# Mutating a minibinder against a BolA family regulator

The binder in this study covered a mixed surface on a BolA family transcriptional regulator from Pseudomonadota. On one side, a target helix presented nonpolar side chains among positively charged arginines. Beside it, a strand offered backbone and side-chain groups for hydrogen bonding. All structures and binding changes described here were computed from predicted interfaces rather than measured.

Target sequence: MKAVDIEARISAGLEGAQVSVETDDEHHYFVTVIWTGFEGMAPLARQRAVYATLGDAFATGAVHALALKTWTPDQAK

Starting sequence of the 93-residue minibinder: AEERAREVVEFFRERGGDLESRKERVLVLAEDQLFDRGIPERARRAMIRILRRRLSRATEATFVREVARFYDMVDAYLAADKSGDGEAVIAAQ

Folding the sequences together gives this model.
């Protein structure tokens, strides 16, 4: 998948999130998500929320790996 | 610690990727977990370096154990940090 496709899925699932996606090979991605909705969530729960927006992309092999940073706006400062 | 480690390892296992890519995803999550706990950057870097070294040698069979060791180290660090001894916990690894 292209970086813009990953960004679009995450943005659609996490309304108001700021999403940055980088990839060199369109299979391994470095993603940062900044979202007020993460407030009160532990980091694993934040990962779960982001992965849920990608649906079957991992199962189909469209995405192989996702290195994912999940910050609240306060943590991003 | 083993229960938390199993949850993390199984989460990434269910979402595919080879062993090495799953190790990297665990390392990225681990840094967020340390940051979320308020652990200072120097200590975070030291603990991640230890986890990375241990995971570099980990197999599918030992993966959960190595993540559990990491969570035990973090718990020990936070307990010791209350009395200023957190760096000693890291050094003892």
């Amino acid at each position: 998948m292209k970086a813009v496709d990953i960004e679009a899925r995450i943005s659609a699932g996490l309304e108001g999130a700021q999403v940055s996606v980088e990839t060199d090979d369109e299979h391994h991605y470095f993603v940062t998500v900044i979202w007020t909705g993460f407030e009160g969530m532990a980091p694993l729960a934040r990962q779960r929320a982001v992965y849920a927006t990608l649906g079957d992309a991992f199962a189909t092999g469209a995405v192989h790996a996702l290195a994912l940073k999940t910050w609240t706006p306060d943590q991003a400062k | 610690a083993e229960e938390r480690a199993r949850e993390v390892v199984e989460f990434f296992r269910e979402r595919g990727g080879d062993l090495e890519s799953r190790k990297e995803r665990v390392l990225v999550l681990a840094e967020d977990q340390l940051f979320d706990r308020g652990i200072p950057e120097r200590a975070r870097r030291a603990m991640i370096r230890i986890l990375r070294r241990r995971l570099s040698r980990a197999t599918e069979a030992t993966f959960v154990r190595e993540v559990a060791r990491f969570y035990d180290m973090v718990d020990a660090y936070l307990a010791a940090d209350k009395s200023g001894d957190g760096e000693a916990v890291i050094a003892a690894q």

In the binder's first helix, Glu7, Phe11, Phe12 and Arg15 covered target Leu44, Gln47, Arg48 and Tyr51. In its second helix, Arg25, Val28, Glu31 and Asp32 followed the target strand from Leu66 to Trp71. Binder Leu29, Gln33 and Asp36 gathered around target Pro43, while binder Phe35 rested on target Trp71 and Gln75. Each mutant of the binder was made from the best design so far and compared with it.

## 1. Asp36→Glu

The mutation Asp36→Glu was predicted to destabilize binding. Glutamate carries the same charge on a longer side chain, and it kept the contact with target Pro43, the salt bridge to Arg46 and the hydrogen bond to Gln75. Elsewhere, binder Val28 lost touch with target Ala67. The extra length may have shifted the helix, although the local contacts did not explain the decline. The starting design was retained.

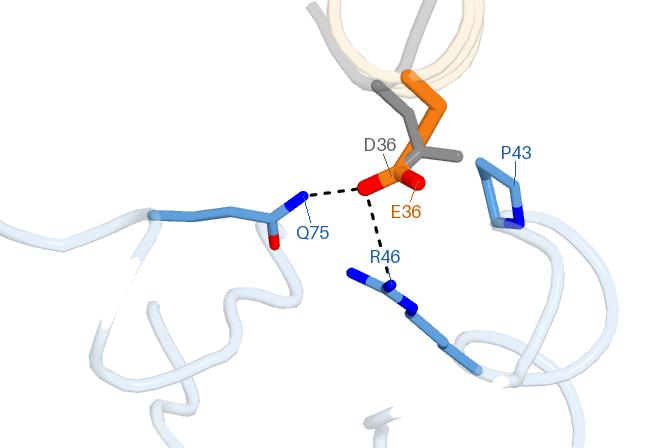
Asp36→Glu is shown with the old side chain in gray, the new one in orange, and target Pro43, Arg46 and Gln75 in blue. Dashes in these pictures mark polar contacts in a single prediction; the description keeps to bonds found in a majority of the models.

## 2. Glu7→Ala, Phe11→Leu and Leu29→Phe

Predicted affinity after Glu7→Ala, Phe11→Leu and Leu29→Phe stood far below that of the starting design. The mutant could not be placed reliably on the target, so only the old contacts offered clues. Alanine could not replace the salt bridge to target Arg48, leucine offered less surface to the target helix, and phenylalanine may have crowded target Pro43, Leu44 and Gln47.

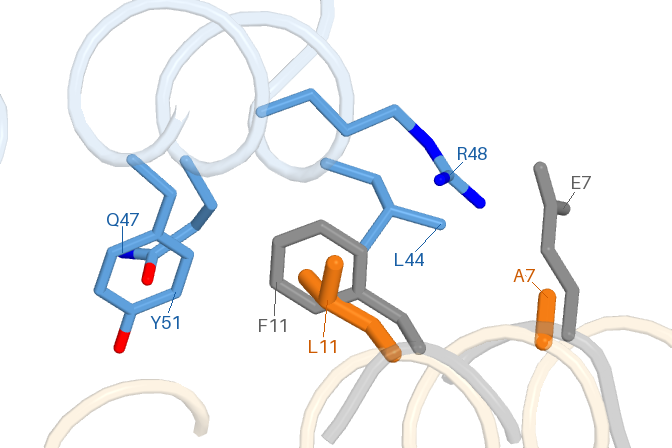
Phe11→Leu and Glu7→Ala are shown with target Leu44, Gln47, Arg48 and Tyr51.

## 3. Leu29→Met, Glu31→Arg and Gln33→Glu

Modelled binding with Leu29→Met, Glu31→Arg and Gln33→Glu worsened sharply, and no trustworthy complex emerged. Binder Glu31 had paired with target Lys69, which arginine would be expected to repel. The other mutations altered side chains that had rested on target Pro43, so the loss could not be assigned to charge reversal alone.

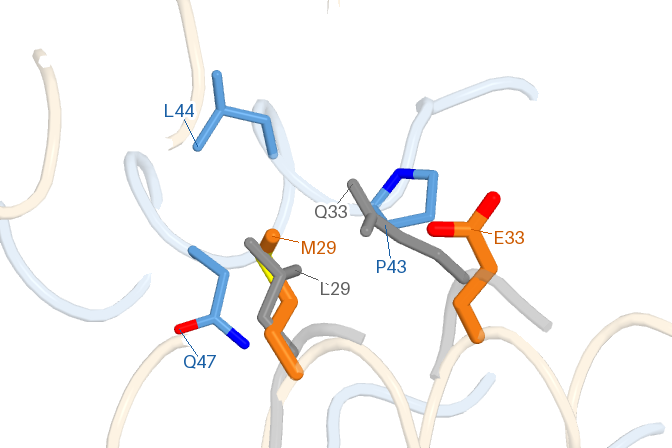
Leu29→Met and Gln33→Glu appear beside target Pro43, Leu44 and Gln47.

## 4. Arg15→Gln, Asp32→Glu and Phe35→Trp

Carrying Arg15→Gln, Asp32→Glu and Phe35→Trp, the binder was improved in predicted binding over the starting design. Gln15 removed a positive charge near target Arg48, stayed against Tyr51 and also reached Phe58. Glu32 kept the hydrogen bonds to the side chain and backbone of target Thr70, while exchanging Trp71 for Gln47 as a partner. Trp35 laid a larger ring on target Trp71 and Gln75.

Elsewhere, binder Gly17 gained a backbone hydrogen bond with target Phe58, and binder Ser21 bonded to the backbone of target His64. Binder Phe11, Arg25 and Glu31 lost their respective contacts with target Gln47, Leu66 and Lys69. Reduced repulsion and longer reach were plausible benefits, but no single mutation could be credited. This mutant became the best design so far.

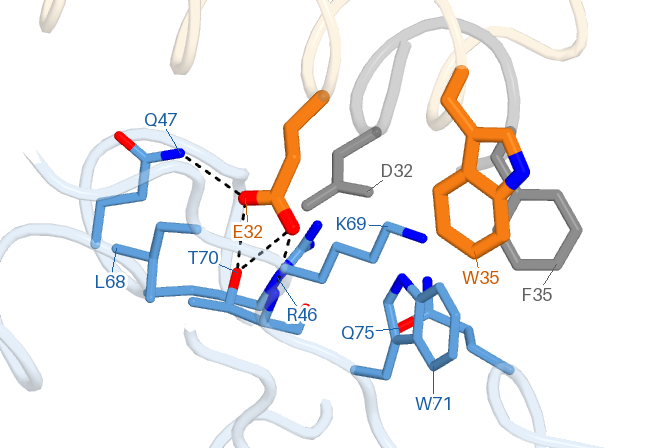
Asp32→Glu and Phe35→Trp are shown among target residues including Gln47, Thr70, Trp71 and Gln75.

## 5. Phe12→Tyr, Glu32→His and Asp36→Asn

Put simply, Phe12→Tyr, Glu32→His and Asp36→Asn were predicted to make the binder stick much less tightly. Tyr12 gained a hydrogen bond to target Gln47, but His32 lacked the former bonds to that residue and to the target's Thr70 backbone. Neutral Asn36 lost the links to target Arg46 and Gln75, and binder Gly17 and Ser21 also let go. Removing acids near a target arginine probably outweighed the new bond.

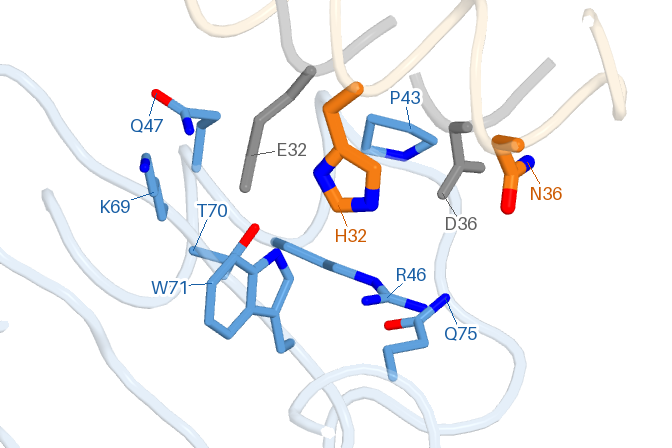
Glu32→His and Asp36→Asn appear with target residues including Pro43, Arg46, Thr70 and Gln75.

## 6. Gly16→Ala

The computed verdict on Gly16→Ala was that it destabilized binding. This loop glycine had only grazed target Phe58 and Ala59. Alanine settled against Ala59, but binder Gln15 left target Phe58, and binder Gly17 and Ser21 lost their hydrogen bonds to the target backbone. The loop probably needed glycine's flexibility to position its neighbours, and Gly16 was retained.

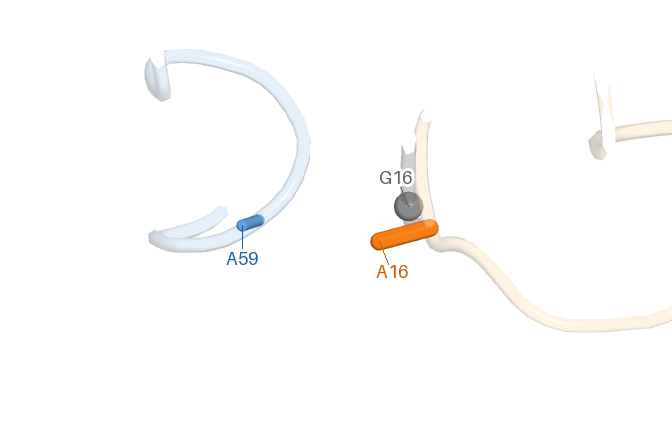
Gly16→Ala is shown beside target Ala59.

## 7. Phe11→His, Arg25→Glu and Asp36→Gly

Computed affinity after Phe11→His, Arg25→Glu and Asp36→Gly fell far below that of the best design so far. The binding geometry was uncertain, but each mutation had a plausible cost. Histidine brought polarity to a contact with target Leu44, and glutamate replaced an arginine that by then lay on target Tyr51 and Phe58. Glycine, a poor helix former, removed a partner of target Arg46.

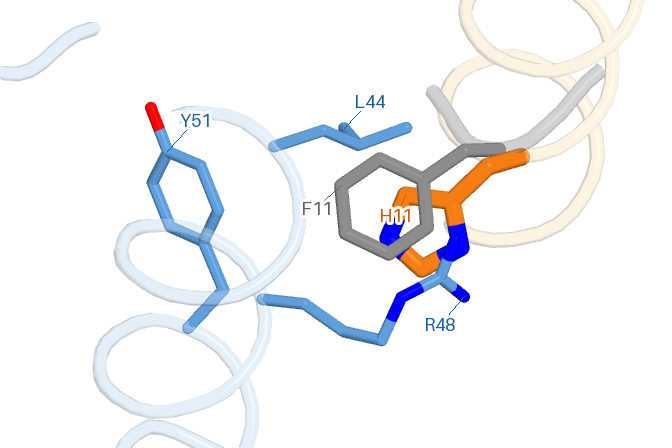
Phe11→His is overlaid on the earlier design's pose, with target Leu44, Arg48 and Tyr51.

## 8. Asp18→Gly, Ser21→Ala and Arg25→Ser

Predicted binding with Asp18→Gly, Ser21→Ala and Arg25→Ser worsened greatly. Asp18 had made little contact, but Ala21 lacked the hydroxyl that had bonded to target His64, and the short Ser25 no longer covered target Tyr51 and Phe58. Binder Gly17, Glu32 and Asp36 also lost hydrogen bonds, suggesting that the disturbance spread along the interface.

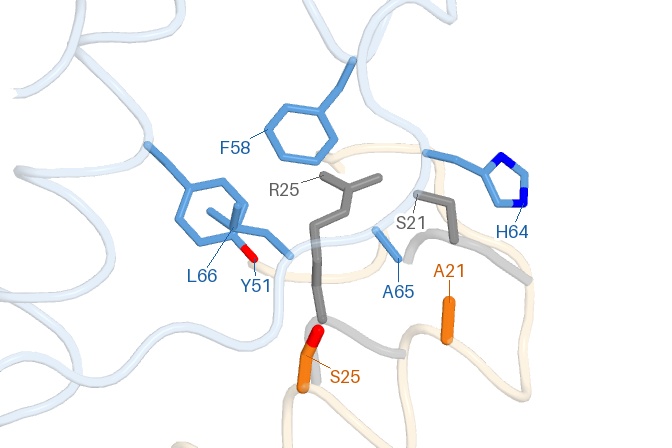
Arg25→Ser and Ser21→Ala appear with target Tyr51, Phe58, His64, Ala65 and Leu66.

## 9. Asp36→Glu

Carrying Asp36→Glu, the binder surpassed the best design so far in predicted binding, and the mutation was kept. Its contacts with target Pro43, Arg46 and Gln75 were unchanged and did not explain the gain. The same mutation had been unfavorable in the starting design, so its value depended on the intervening changes at binder positions 15, 32 and 35. These may have seated the helix in a way that suited a longer acid.

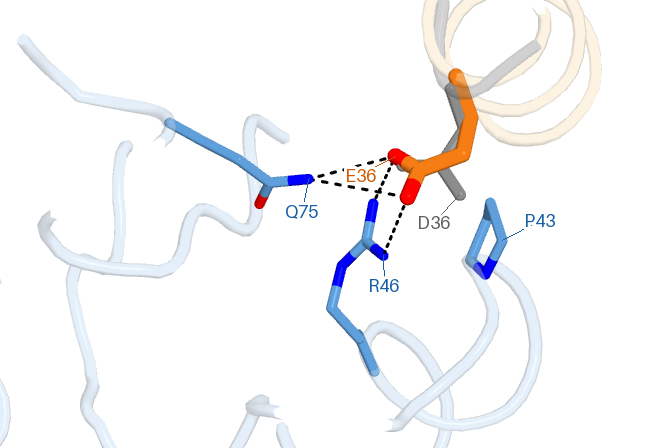
Asp36→Glu is shown with target Pro43, Arg46 and Gln75.

## 10. Phe11→Trp, Glu32→Ile and Trp35→Tyr

In short, Phe11→Trp, Glu32→Ile and Trp35→Tyr were expected to make the binder hold far less tightly. No dependable arrangement of the complex was found. Isoleucine's side chain could not hydrogen-bond to target Gln47 or Thr70, and the aromatic exchanges may have disturbed packing on target Tyr51 and Trp71.

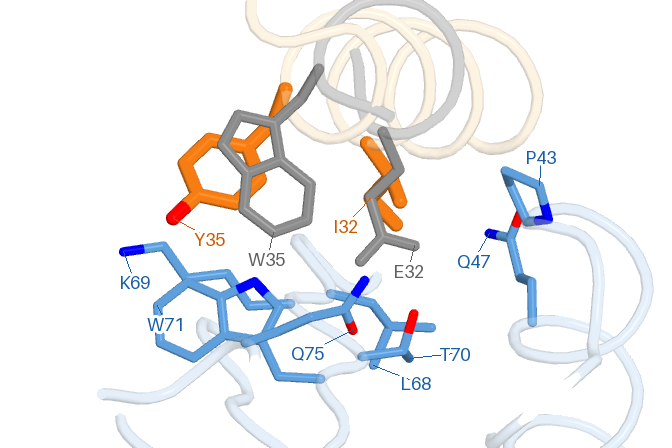
Glu32→Ile and Trp35→Tyr appear among target residues including Gln47, Thr70, Trp71 and Gln75.

## 11. Glu32→Ile

The single mutation Glu32→Ile was predicted to be strongly destabilizing for binding. Isoleucine lay against target Ala67, Leu68 and Lys69, but the hydrogen bonds to Gln47 and Thr70 were gone. Nonpolar packing apparently could not replace that polar network. This mutation alone might have accounted for the preceding mutant's decline, although that did not prove its companions harmless.

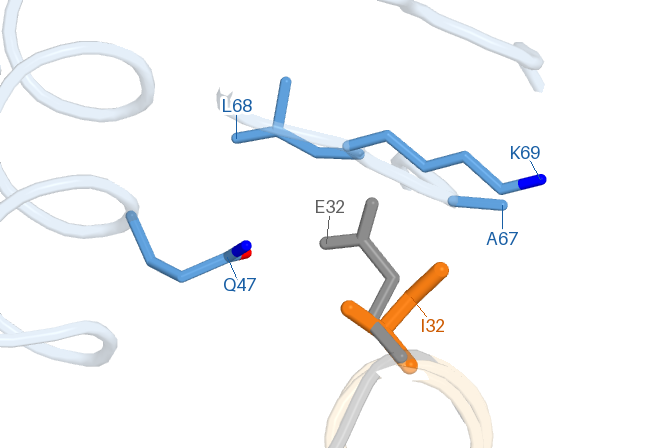
Glu32→Ile is shown with target Gln47, Ala67, Leu68 and Lys69, the old binder overlaid on the new pose.

## 12. Gln15→Asn, Arg25→Asn and Ala79→Glu

Modelled affinity after Gln15→Asn, Arg25→Asn and Ala79→Glu stood far below that of the best design so far. Asn15 no longer reached target Phe58, and Asn25 traded packing on target Tyr51 and Phe58 for a hydrogen bond to the Leu66 backbone. Binder Val28 slid from target Ala67 and Leu68 to Lys69, and binder Ser21 lost its hydrogen bond. Position 79 made no lasting contact, so the shortened side chains were the likelier cause.

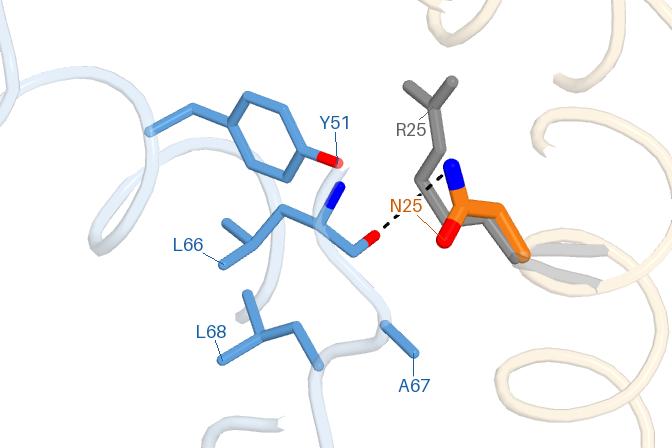
Arg25→Asn is shown with target Tyr51, Leu66, Ala67 and Leu68, the old binder overlaid on the new pose.

## 13. Asp18→Phe, Glu24→Asp and Leu29→Arg

Computed binding with Asp18→Phe, Glu24→Asp and Leu29→Arg deteriorated severely, leaving no credible placement of the binder. Leu29 had nestled against target Pro43, Leu44 and Gln47, where a long, charged arginine would probably fit poorly. Shortening Glu24 beside target Ala65, or adding a bulky ring near target His64, could also have contributed.

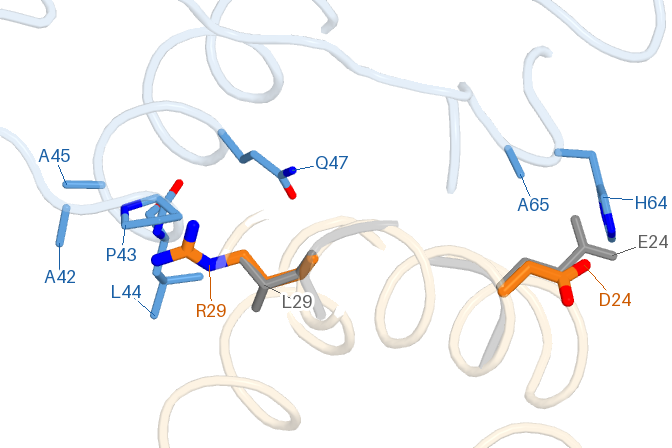
Leu29→Arg and Glu24→Asp are overlaid on the earlier design's pose, with target residues including Pro43, Leu44, Gln47 and Ala65.

## 14. Ser83→Gly

Put simply, Ser83→Gly was predicted to leave the binder sticking about as tightly as before. The position lay in the binder's fourth helix, and neither residue engaged the target consistently. The mutation was not carried forward.

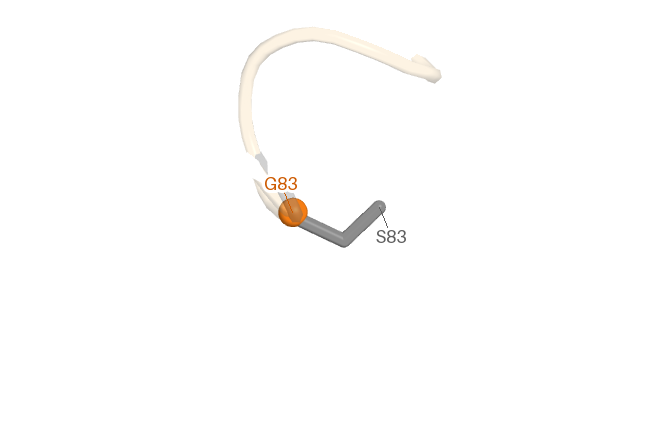
Ser83→Gly is shown with no target residue near enough to draw.

## 15. Phe11→Trp, Glu24→Leu and Arg25→Glu

The combination of Phe11→Trp, Glu24→Leu and Arg25→Glu was computed to be highly destabilizing for binding. Trp11 kept the same partners, while Leu24 touched target Phe30 instead of Ala65. Glu25 formed hydrogen bonds to target Tyr51 and the Leu66 backbone but gave up arginine's packing on the aromatic residues. Binder Ser21 and Glu32 lost their bonds to target His64 and Gln47, respectively, suggesting that the new contacts came at the expense of the overall fit.

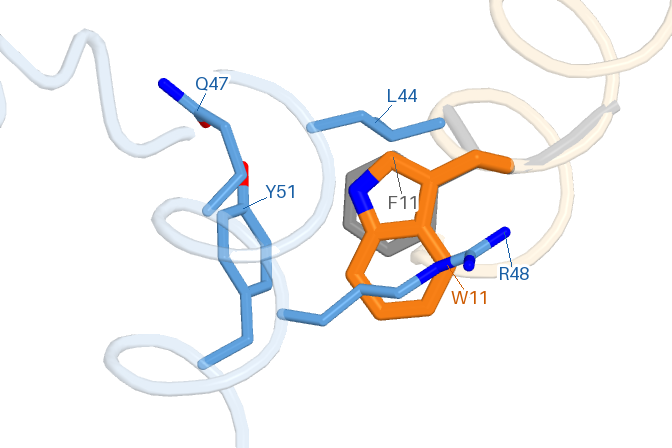
Phe11→Trp is shown with target Leu44, Gln47, Arg48 and Tyr51, the old binder overlaid on the new pose.

## 16. Glu20→Tyr

Predicted affinity after Glu20→Tyr stood about level with that of the best design so far. Tyrosine, near the start of the binder's second helix, leaned on target His64, whereas glutamate had found no regular partner. This peripheral contact apparently added little, and Glu20 was retained.

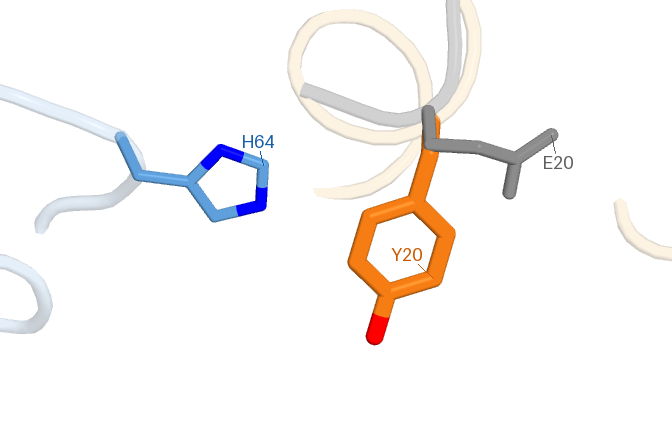
Glu20→Tyr appears beside target His64.

## 17. Val8→His, Phe11→Leu and Gly17→Ala

Binding with Val8→His, Phe11→Leu and Gly17→Ala was predicted to worsen greatly, and the complex could not be modelled with confidence. Histidine added polar bulk near target Leu44, and leucine removed the ring that had spanned target Leu44, Arg48 and Tyr51. Alanine may have hindered the loop shape that let Gly17 bond to target Phe58. These effects could not be separated.

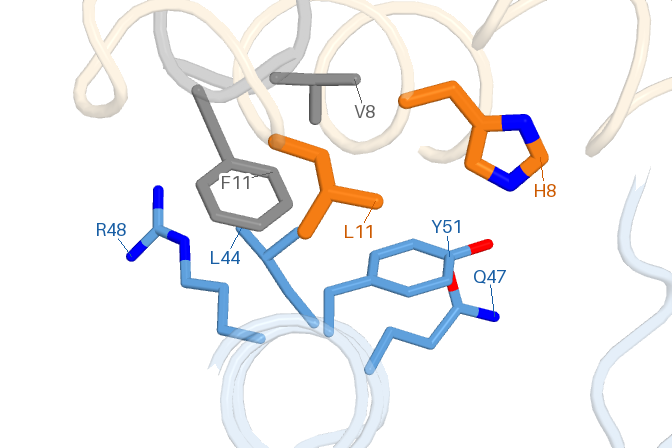
Phe11→Leu and Val8→His are shown with target Leu44, Gln47, Arg48 and Tyr51.

## 18. Ala1→Ser, Asp18→Thr and Arg37→Lys

Predicted binding with Ala1→Ser, Asp18→Thr and Arg37→Lys improved, and all three mutations were kept. Thr18 in the loop only brushed target His64, as aspartate had. Position 1 at the binder's terminus and position 37 in its second helix made no persistent target contact before or after. The contacts therefore left the gain unexplained.

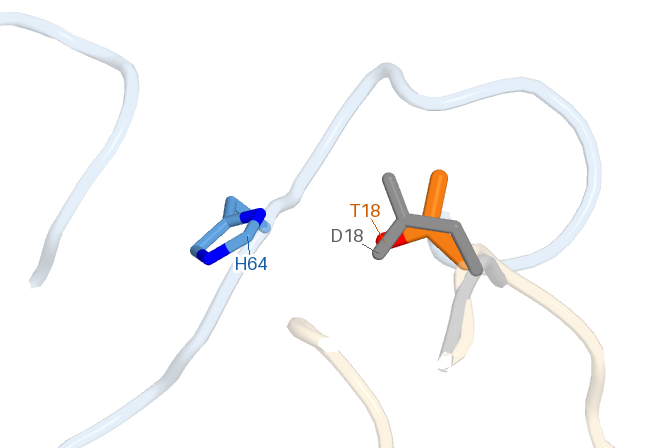
Asp18→Thr is shown beside target His64.

## The resulting design

Mutant 18 was the best design overall, with predicted binding far better than at the start. It carried Ala1→Ser, Arg15→Gln, Asp18→Thr, Asp32→Glu, Phe35→Trp, Asp36→Glu and Arg37→Lys, and its interface was modelled with confidence.

Final sequence: SEERAREVVEFFREQGGTLESRKERVLVLAEEQLWEKGIPERARRAMIRILRRRLSRATEATFVREVARFYDMVDAYLAADKSGDGEAVIAAQ

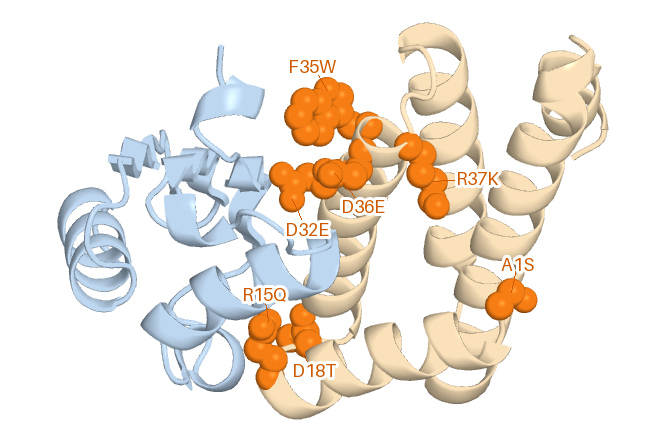
The final complex is shown with the target in pale blue, the binder in pale orange and the side chains that differ from the start as orange spheres.

## What the predictions favored

The predictions favored acidic side chains at binder positions 32 and 36. In the final model, both formed salt bridges with target Arg46. Glu32 also hydrogen-bonded to target Gln47 and Thr70, and Glu36 to target Gln75. Isoleucine at position 32 was very costly on its own, while the preferred acid at position 36 depended on the surrounding sequence.

Around these acids, the favored binder placed aromatic Phe11 and Phe12 on the target helix, nonpolar Leu29 against target Pro43 and Leu44, Val28 on the target strand, and Trp35 against target Trp71. Neutral Gln15 and long Arg25 covered target Tyr51 and Phe58. Glycines at binder positions 16 and 17 appeared to suit the loop, and the small hydroxyl side chain of Ser21 reached the backbone of target His64. Most of these preferences were inferred from grouped mutations or modelled contacts and were correspondingly less certain.

The predictions argued against removing the acids, adding a side chain at binder position 16, or combining other mutations with replacements of Phe11, Arg25 or Leu29. A new contact did not reliably improve predicted binding, particularly when established hydrogen bonds were lost along with it.